Target, a thioesterase superfamily protein from Pseudomonadota: MENRKHIHTTRIAMRWGDMDALGHVNNTVYFRYMEQARIEWLLQIGSDFDSRHGPVLVNAQCSFLRQLKYPCEVEVKSYIGAVGRSSFEASYEIRRADLPEVVFAEGTAKIVWVDFDLEKSIPLPEDLRQLLTNPAPVA

Starting design, a 70-residue minibinder: MSELEKIAKEALEELENSKSEEEAFEAFQKGFNKLYEEYEGSDGPSDDEYEDEFYDALLMLIFKFRRIVQ

Folding the sequences together gives this model.
């Protein structure tokens, strides 16, 4: 991922219910952490999506490297990779806020902008494309 | 008919004929993977039109699958 750009960091207070009966965060919850980070960033940059036009996740992957346990503050670092006409790639590193040197999970997502009435891909909004290719420094 | 269209059409037929959620998921996964293999391995046109065709094919499978499992 050498050419990816760090665009956002999200902090999520883990809930006890994020764990399964085995006492670790359920694997499906990692995707929810990544989704939260993605939506938070899109809202922060003022991306306008609604019931007609918006993002669709068409592919996502996650590698579960280490188990997370309650209590934990989760840190999700979001990165942007390739940007196409109607799509972009995002990647994520999931960490504990108190253990920043250790990556607990890595994920990727492919996002396509869609007209939901037509069920077809549409070009990324121009303001979004500009931010994806020239992101503001992460604060 | 492009190869992406052929793959999508076959996958939609398999989804339509599925008799369980498990069969639908298997048909979806098979078609989805074939579309990616074709798109990433293609020597064909590498322009916006082909990229649009690819994502449109994926979206057809995604929306069809969602209607079946809802």
């Amino acid at each position: 991922m050498e050419n990816r750009k760090h665009i956002h960091t999200t902090r999520i207070a883990m809930r006890w219910g994020d764990m399964d009966a085995l006492g670790h965060v359920n694997n499906t919850v990692y995707f929810r952490y990544m989704e939260q980070a993605r939506i938070e960033w899109l809202l922060q940059i003022g991306s306008d999506f609604d019931s007609r036009h918006g993002p669709v996740l068409v592919n996502a992957q996650c590698s579960f490297l280490r188990q997370l346990k309650y209590p934990c503050e989760v840190e999700v670092k979001s990165y942007i990779g390739a940007v196409g006409r109607s799509s972009f790639e995002a990647s994520y590193e999931i960490r504990r806020a108190d253990l920043p040197e250790v990556v607990f999970a890595e994920g990727t997502a492919k996002i396509v902008w869609v007209d939901f009435d037509l069920e077809k891909s549409i070009p990324l909004p121009e303001d979004l494309r500009q931010l994806l290719t020239n992101p503001a420094p992460v604060a | 008919m492009s190869e992406l269209e052929k793959i999508a059409k076959e996958a939609l037929e398999e989804l339509e004929n599925s008799k369980s959620e498990e069969e639908a998921f298997e048909a979806f996964q098979k078609g989805f993977n074939k579309l990616y293999e074709e798109y990433e391995g293609s020597d064909g046109p590498s322009d916006d039109e082909y990229e649009d065709e690819f994502y449109d094919a994926l979206l057809m499978l995604i929306f069809k699958f969602r209607r079946i499992v809802q």

The site lay on the target's strands, at Val56 to Asn59, Ser87, Lys110, Val112, Val114 and Glu119 to Ser121, and on loop residues Gly84 to Ser86 and Phe116. The binder met it mainly with helix 3, with some contact from helix 2. All structures and binding effects described here were inferred by computation, not observed.

## Step 1: positions 30, 32 and 36

Mutating lysine 30 to arginine, phenylalanine 32 to lysine and tyrosine 36 to asparagine in helix 2 gave a large predicted loss against the starting design. Phe32 had rested on the target's Val58 and Asn59, Tyr36 had grazed the same asparagine, and Lys30 had made no lasting contact. The variant could not be placed reliably on the target, so its new contacts were unknown and no single mutation could be blamed.

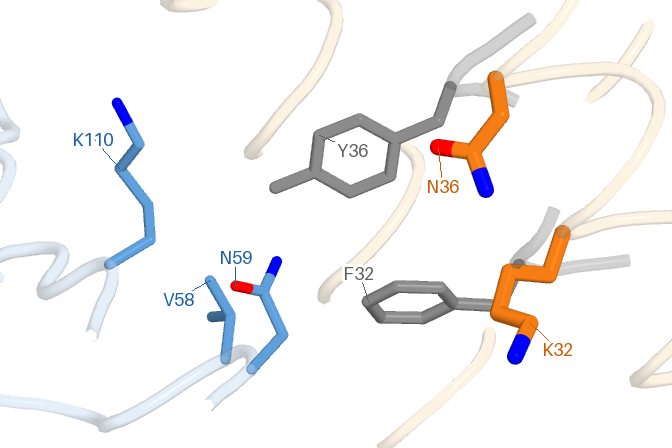
Phenylalanine 32 to lysine and tyrosine 36 to asparagine near target Val58, Asn59 and Lys110, with old side chains in gray, new ones in orange and target residues in blue. In every panel, a dashed line is a polar contact in that particular model; the discussion ignores those that don't recur across predictions.

## Step 2: position 51

Glutamate 51 to histidine, in helix 3, was a predicted loss. The glutamate had hydrogen-bonded to the target's Ser87, and with histidine the binding arrangement became uncertain. A shorter, mostly neutral ring may have suited the area beside the target's positive Arg85 less well than a flexible acid.

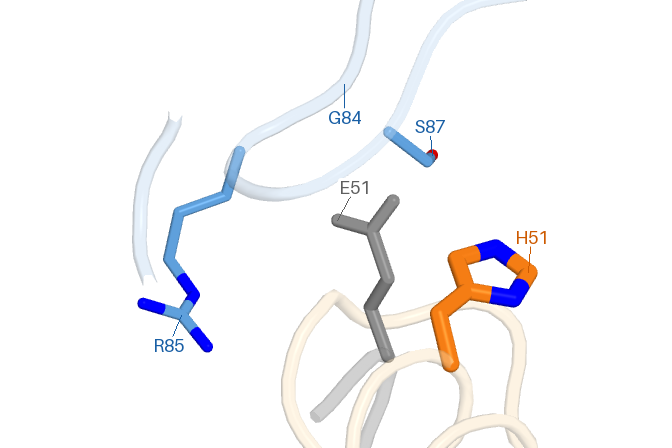
Glutamate 51 to histidine, with target Gly84, Arg85 and Ser87.

## Step 3: position 58

A large predicted loss followed from leucine 58 to tyrosine. This helix 3 leucine had only brushed the target's Val58, yet the variant had no dependable placement. That light contact did not explain the size of the effect, though there may have been too little room for an aromatic ring.

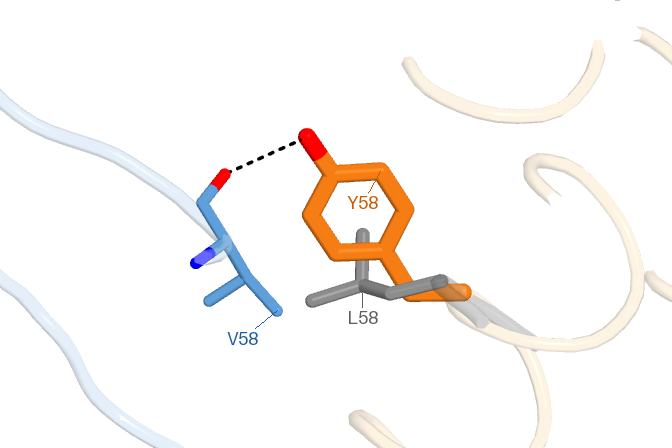
Leucine 58 to tyrosine, with target Val58.

## Step 4: positions 32, 56 and 59

Phenylalanine 32 to methionine, aspartate 56 to alanine and leucine 59 to isoleucine together produced a large predicted loss. Asp56 had lain against the target's Lys120 and hydrogen-bonded to the side chain and backbone of Ser121. Leu59 had nestled among the target's Val56, Val114, Lys120 and Ser121.

No trustworthy complex emerged. Alanine has no side-chain group for hydrogen bonding, isoleucine branches closer to the backbone than leucine, and methionine lacks the ring that had covered the target's Val58. Any of these could have mattered, and the starting design remained the running best.

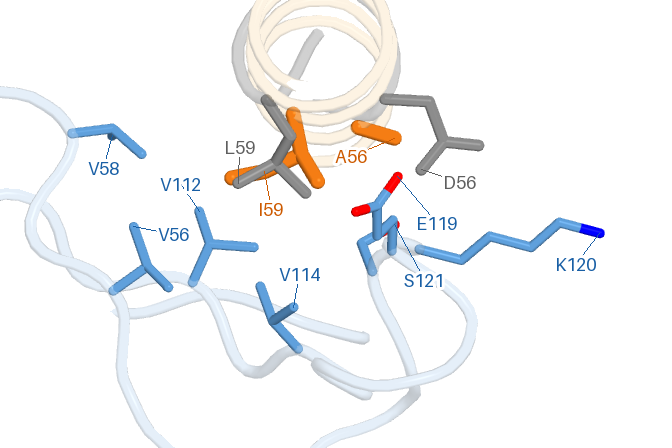
Leucine 59 to isoleucine and aspartate 56 to alanine, with target residues including Val56, Val114, Lys120 and Ser121.

## Step 5: positions 28, 55 and 56

Phenylalanine 28 to methionine, tyrosine 55 to asparagine and aspartate 56 to asparagine brought a predicted gain and became the running best. Tyr55 had hydrogen-bonded to the target's Ser87 while leaning on Ser87, Lys110 and Val112. Asn55 hydrogen-bonded to Ser86, Ser87 and Lys110 and still touched Val112. A small amide, able both to donate and to accept hydrogen bonds, seemed well matched to this polar patch.

Asn56 kept the bonds to the target's Ser121 but no longer lay against Lys120. Position 28, in helix 2, had no lasting target contact with either residue. Elsewhere, the binder's Tyr36 gained a hydrogen bond to the target's Asn59, Glu49 formed a salt bridge with Arg85, and Glu51 bonded to the backbone of Arg85. The three mutations could not be credited separately.

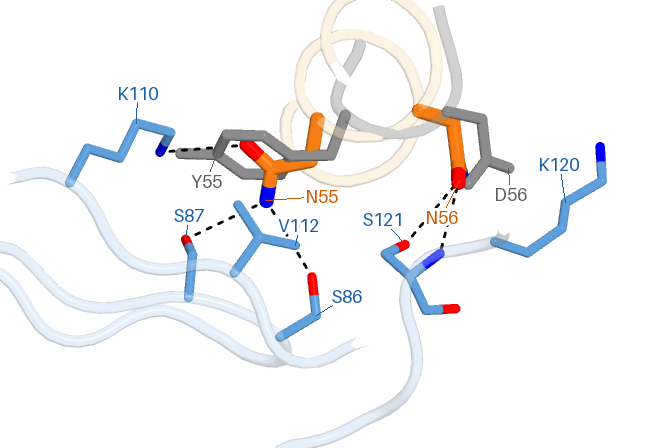
Tyrosine 55 to asparagine and aspartate 56 to asparagine, with target Ser86, Ser87, Lys110, Val112, Lys120 and Ser121.

## Step 6: position 32

On its own, phenylalanine 32 to lysine yielded a predicted gain and was carried forward. Where the ring had rested on the target's Val58, lysine hydrogen-bonded to that residue's backbone. Its long side chain probably reached a free carbonyl on the strand, which a nonpolar residue could not satisfy. The binder's Leu58 also settled against the target's Val58, while Tyr36 lost its hydrogen bond to the target's Asn59.

This mutation had been part of the predicted loss in step 1, so its companions there, or the different background, presumably made the difference.

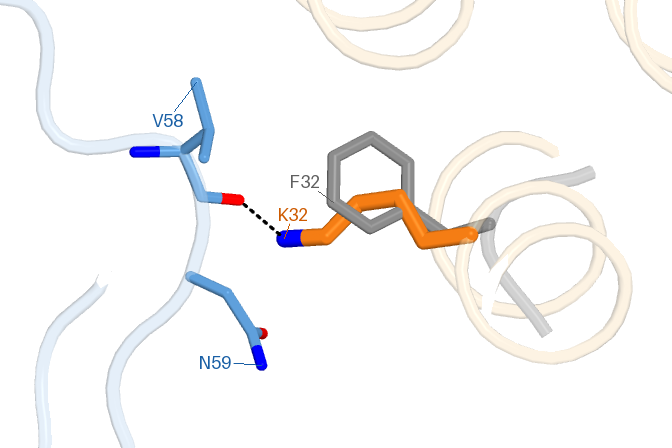
Phenylalanine 32 to lysine, with target Val58 and Asn59.

## Step 7: positions 55, 63 and 66

Asparagine 55 to proline, phenylalanine 63 to valine and arginine 66 to alanine, all in helix 3, led to a large predicted loss. Asn55 had bonded to the target's Ser86, Ser87 and Lys110, Phe63 had covered Val114, Phe116 and Glu119, and Arg66 had just reached the target's Val56. The variant's position on the target was unresolved. Proline lacks the amide and tends to bend a helix, while valine offers much less nonpolar surface than phenylalanine, so there was more than one plausible cause.

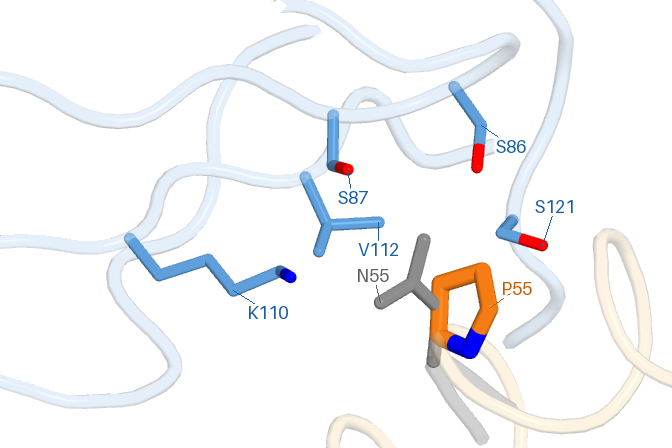
Asparagine 55 to proline, with target Ser86, Ser87, Lys110, Val112 and Ser121.

## Step 8: positions 58, 59 and 62

The combination of leucine 58 to threonine, leucine 59 to alanine and isoleucine 62 to threonine was a large predicted loss. The binder's Leu58 and Ile62 had both pressed on the target's Val58, with Leu58 also meeting Lys110. Its Leu59 had reached the target's Val56, Val112, Val114, Lys120 and Ser121. No reliable complex was found, probably because smaller or more polar side chains left this cluster of valines poorly covered.

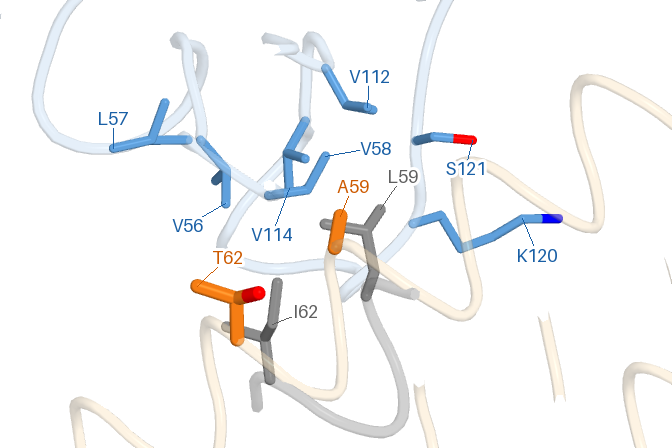
Leucine 59 to alanine and isoleucine 62 to threonine, with target residues including Val56, Val58, Val112 and Val114.

## Step 9: positions 36, 54 and 59

Tyrosine 36 to lysine, phenylalanine 54 to lysine and leucine 59 to proline resulted in a large predicted loss. Tyr36 had lain against the target's Asn59, and Phe54, in helix 3, against Lys110. The variant could not be docked with any certainty. Proline removed the central leucine and may have distorted the helix, and Lys54 could have been repelled by the target's Lys110.

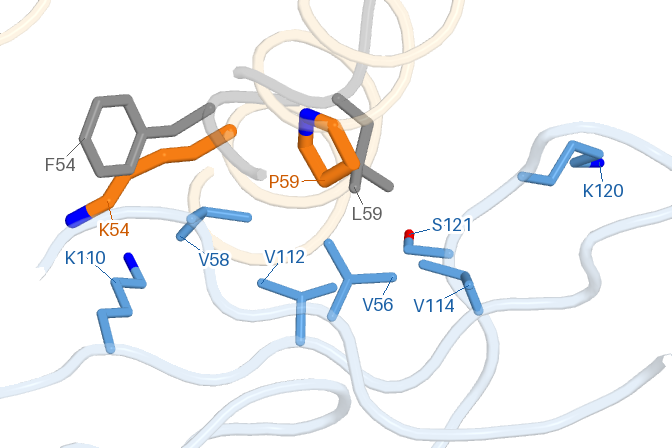
Leucine 59 to proline and phenylalanine 54 to lysine, with target residues including Val56, Lys110, Val112 and Val114.

## Step 10: position 56

With asparagine 56 to proline, the result was a large predicted loss. The asparagine had held the target's Ser121 through its side chain and backbone, and the variant had no credible placement. Proline cannot make those bonds and also lacks the backbone NH that a helix uses, so both effects may have contributed.

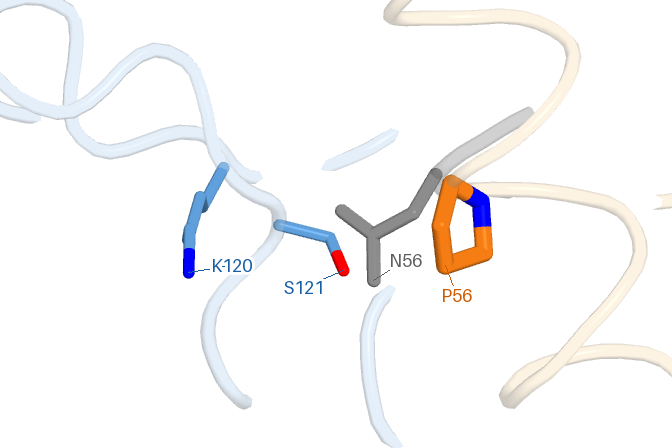
Asparagine 56 to proline, with target Lys120 and Ser121.

## Step 11: positions 32, 54 and 62

A predicted loss came from lysine 32 to leucine, phenylalanine 54 to asparagine and isoleucine 62 to valine. Leu32 only skimmed the target's Val58, without lysine's backbone hydrogen bond. Asn54 hardly reached the target's Lys110, on which the phenylalanine had rested, while Val62 kept the contact with the target's Val58. The binder's Glu51 regained a bond to the target's Ser87, and Asp52 lost one to Ser86. Losing the lysine was a likely contributor given step 6, although its effect was not isolated here.

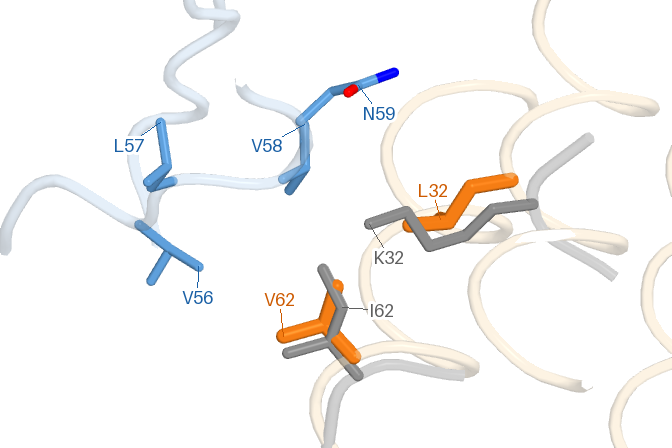
Isoleucine 62 to valine and lysine 32 to leucine, with target Val56, Leu57, Val58 and Asn59.

## Step 12: positions 55, 56 and 63

Changing asparagine 55 to glutamate, asparagine 56 to tyrosine and phenylalanine 63 to arginine caused a large predicted loss, and no dependable complex was obtained. The asparagines had bonded to the target's serines and Lys110, and longer or bulkier replacements may not have fitted that spacing. Arg63 also put a charge where a ring had covered the target's Val114 and Phe116, which the nearby Glu119 might not have offset.

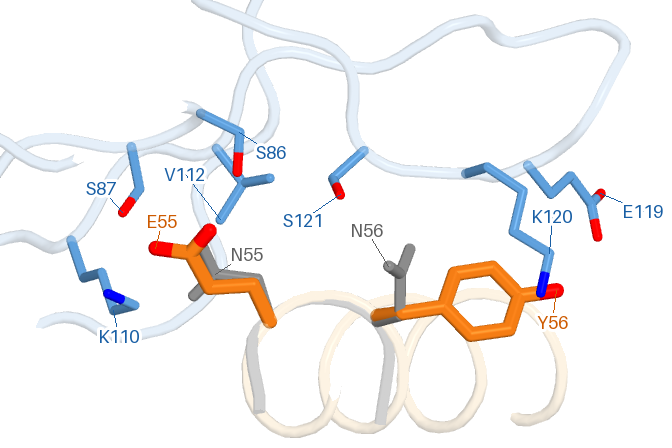
Asparagine 55 to glutamate and asparagine 56 to tyrosine, with the variant laid onto the earlier design's pose near target Ser86, Ser87, Lys110 and Ser121.

## Step 13: positions 51, 58 and 62

Glutamate 51 to leucine, leucine 58 to isoleucine and isoleucine 62 to arginine amounted to a large predicted loss. Glu51 had bonded to the backbone of the target's Arg85, which a leucine side chain cannot do. The other two residues had rested on the target's Val58, where a differently branched chain or a charged arginine may have fitted poorly. With the variant's placement uncertain, these remained inferences.

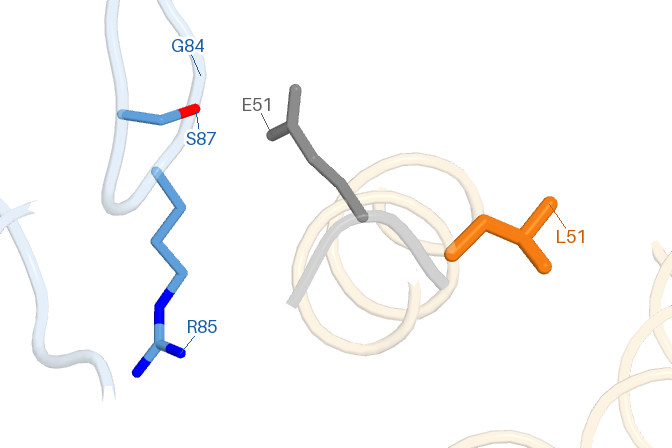
Glutamate 51 to leucine, with target Gly84, Arg85 and Ser87.

## Step 14: positions 36, 49 and 54

Tyrosine 36 to asparagine, glutamate 49 to aspartate and phenylalanine 54 to leucine gave a predicted gain and replaced the step 6 design as the running best. Asn36 hydrogen-bonded to the target's Asn59, where tyrosine had only made packing contact. Asp49, in helix 3, preserved the salt bridge with the target's Arg85, and Leu54 touched Lys110 only lightly.

The binder's Glu51 lost its bond to the target's Arg85 backbone, and Leu58 its contact with Lys110. The pairing of two asparagine amides was a plausible source of the gain, but no variant tested it alone.

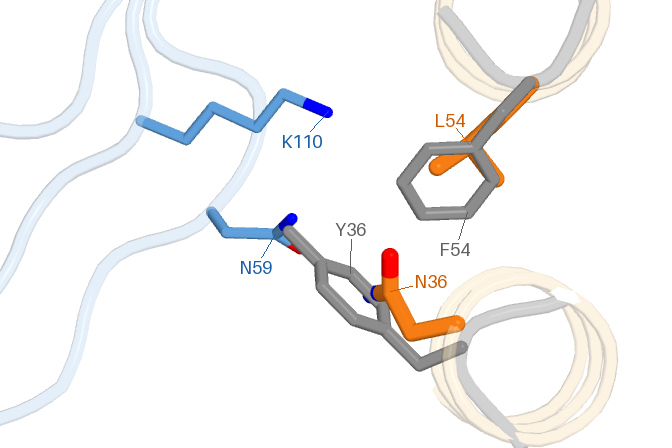
Tyrosine 36 to asparagine and phenylalanine 54 to leucine, with target Asn59 and Lys110.

## Step 15: positions 13, 15 and 64

Glutamate 13 to alanine and leucine 15 to methionine in helix 1, with lysine 64 to arginine in helix 3, left predicted binding essentially unchanged. None of these positions had a lasting target contact before or after, and the mutations were not kept.

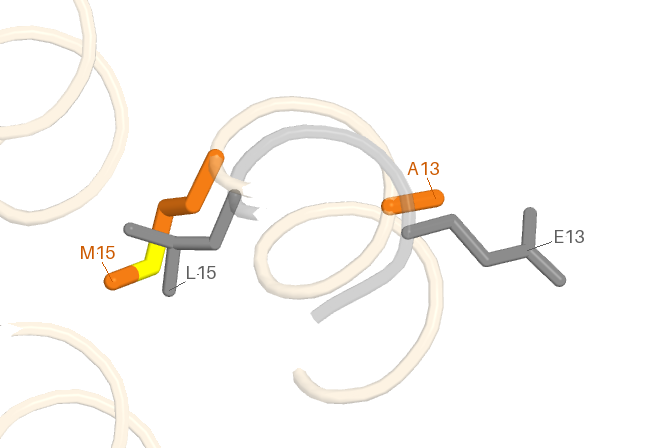
Glutamate 13 to alanine and leucine 15 to methionine, with no target residue close enough to be drawn.

## Step 16: position 29

Glutamine 29 to glutamate made no appreciable predicted difference and was not carried forward. Neither side chain at this helix 2 position engaged the target consistently, which may be why the added charge mattered little.

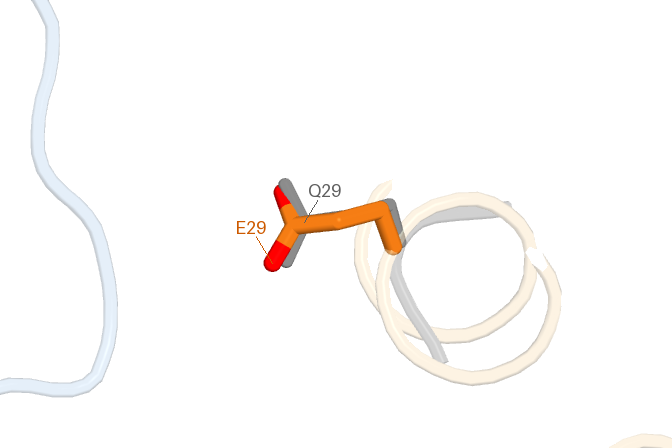
Glutamine 29 to glutamate, with no target residue close enough to be drawn.

## The resulting design

The best design overall was that of step 14: MSELEKIAKEALEELENSKSEEEAFEAMQKGKNKLNEEYEGSDGPSDDDYEDELNNALLMLIFKFRRIVQ

It combined Met28, Asn55 and Asn56 from step 5, Lys32 from step 6, and Asn36, Asp49 and Leu54 from step 14. It showed a large predicted gain over the start, and its interface was modelled with confidence.

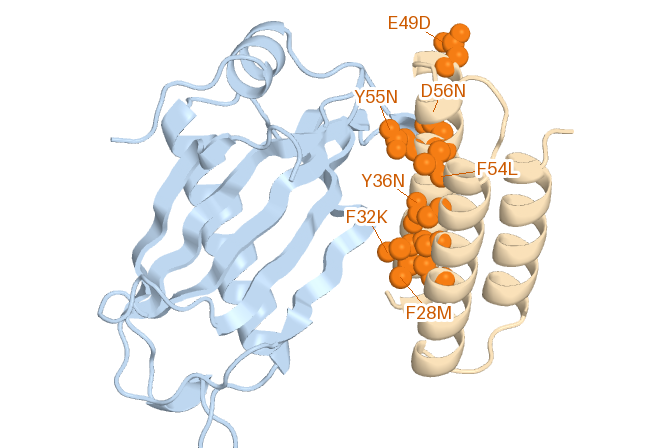
The whole final complex, with the target in pale blue, the binder in pale orange and the side chains that differ from the start as orange spheres.

## What the target wanted

The predictions favored a nonpolar center on helix 3. The binder's Leu58 and Ile62 covered the target's Val58, its Leu59 sat against the target's Val56 and Val114, and its Phe63 lay over Val114 and Phe116.

Around that center they favored well-placed polar groups. The binder's Asn55 bonded to the target's Ser87 and Lys110, and Asn56 to Ser121. From helix 2, Lys32 reached the backbone of the target's Val58, the only gain traced to a single mutation, and Asn36 paired with the target's Asn59. Complementary charges closed the ends: the binder's Asp48, Asp49 and Asp52 gathered at the target's Arg85, and its Arg67 met Glu119.

The predictions disfavored proline within helix 3, tyrosine at binder position 58 and histidine at 51. Variants that shrank, reshaped or charged the nonpolar center, or put long or bulky residues in place of the asparagines at 55 and 56, also fared poorly, though each carried several mutations at once.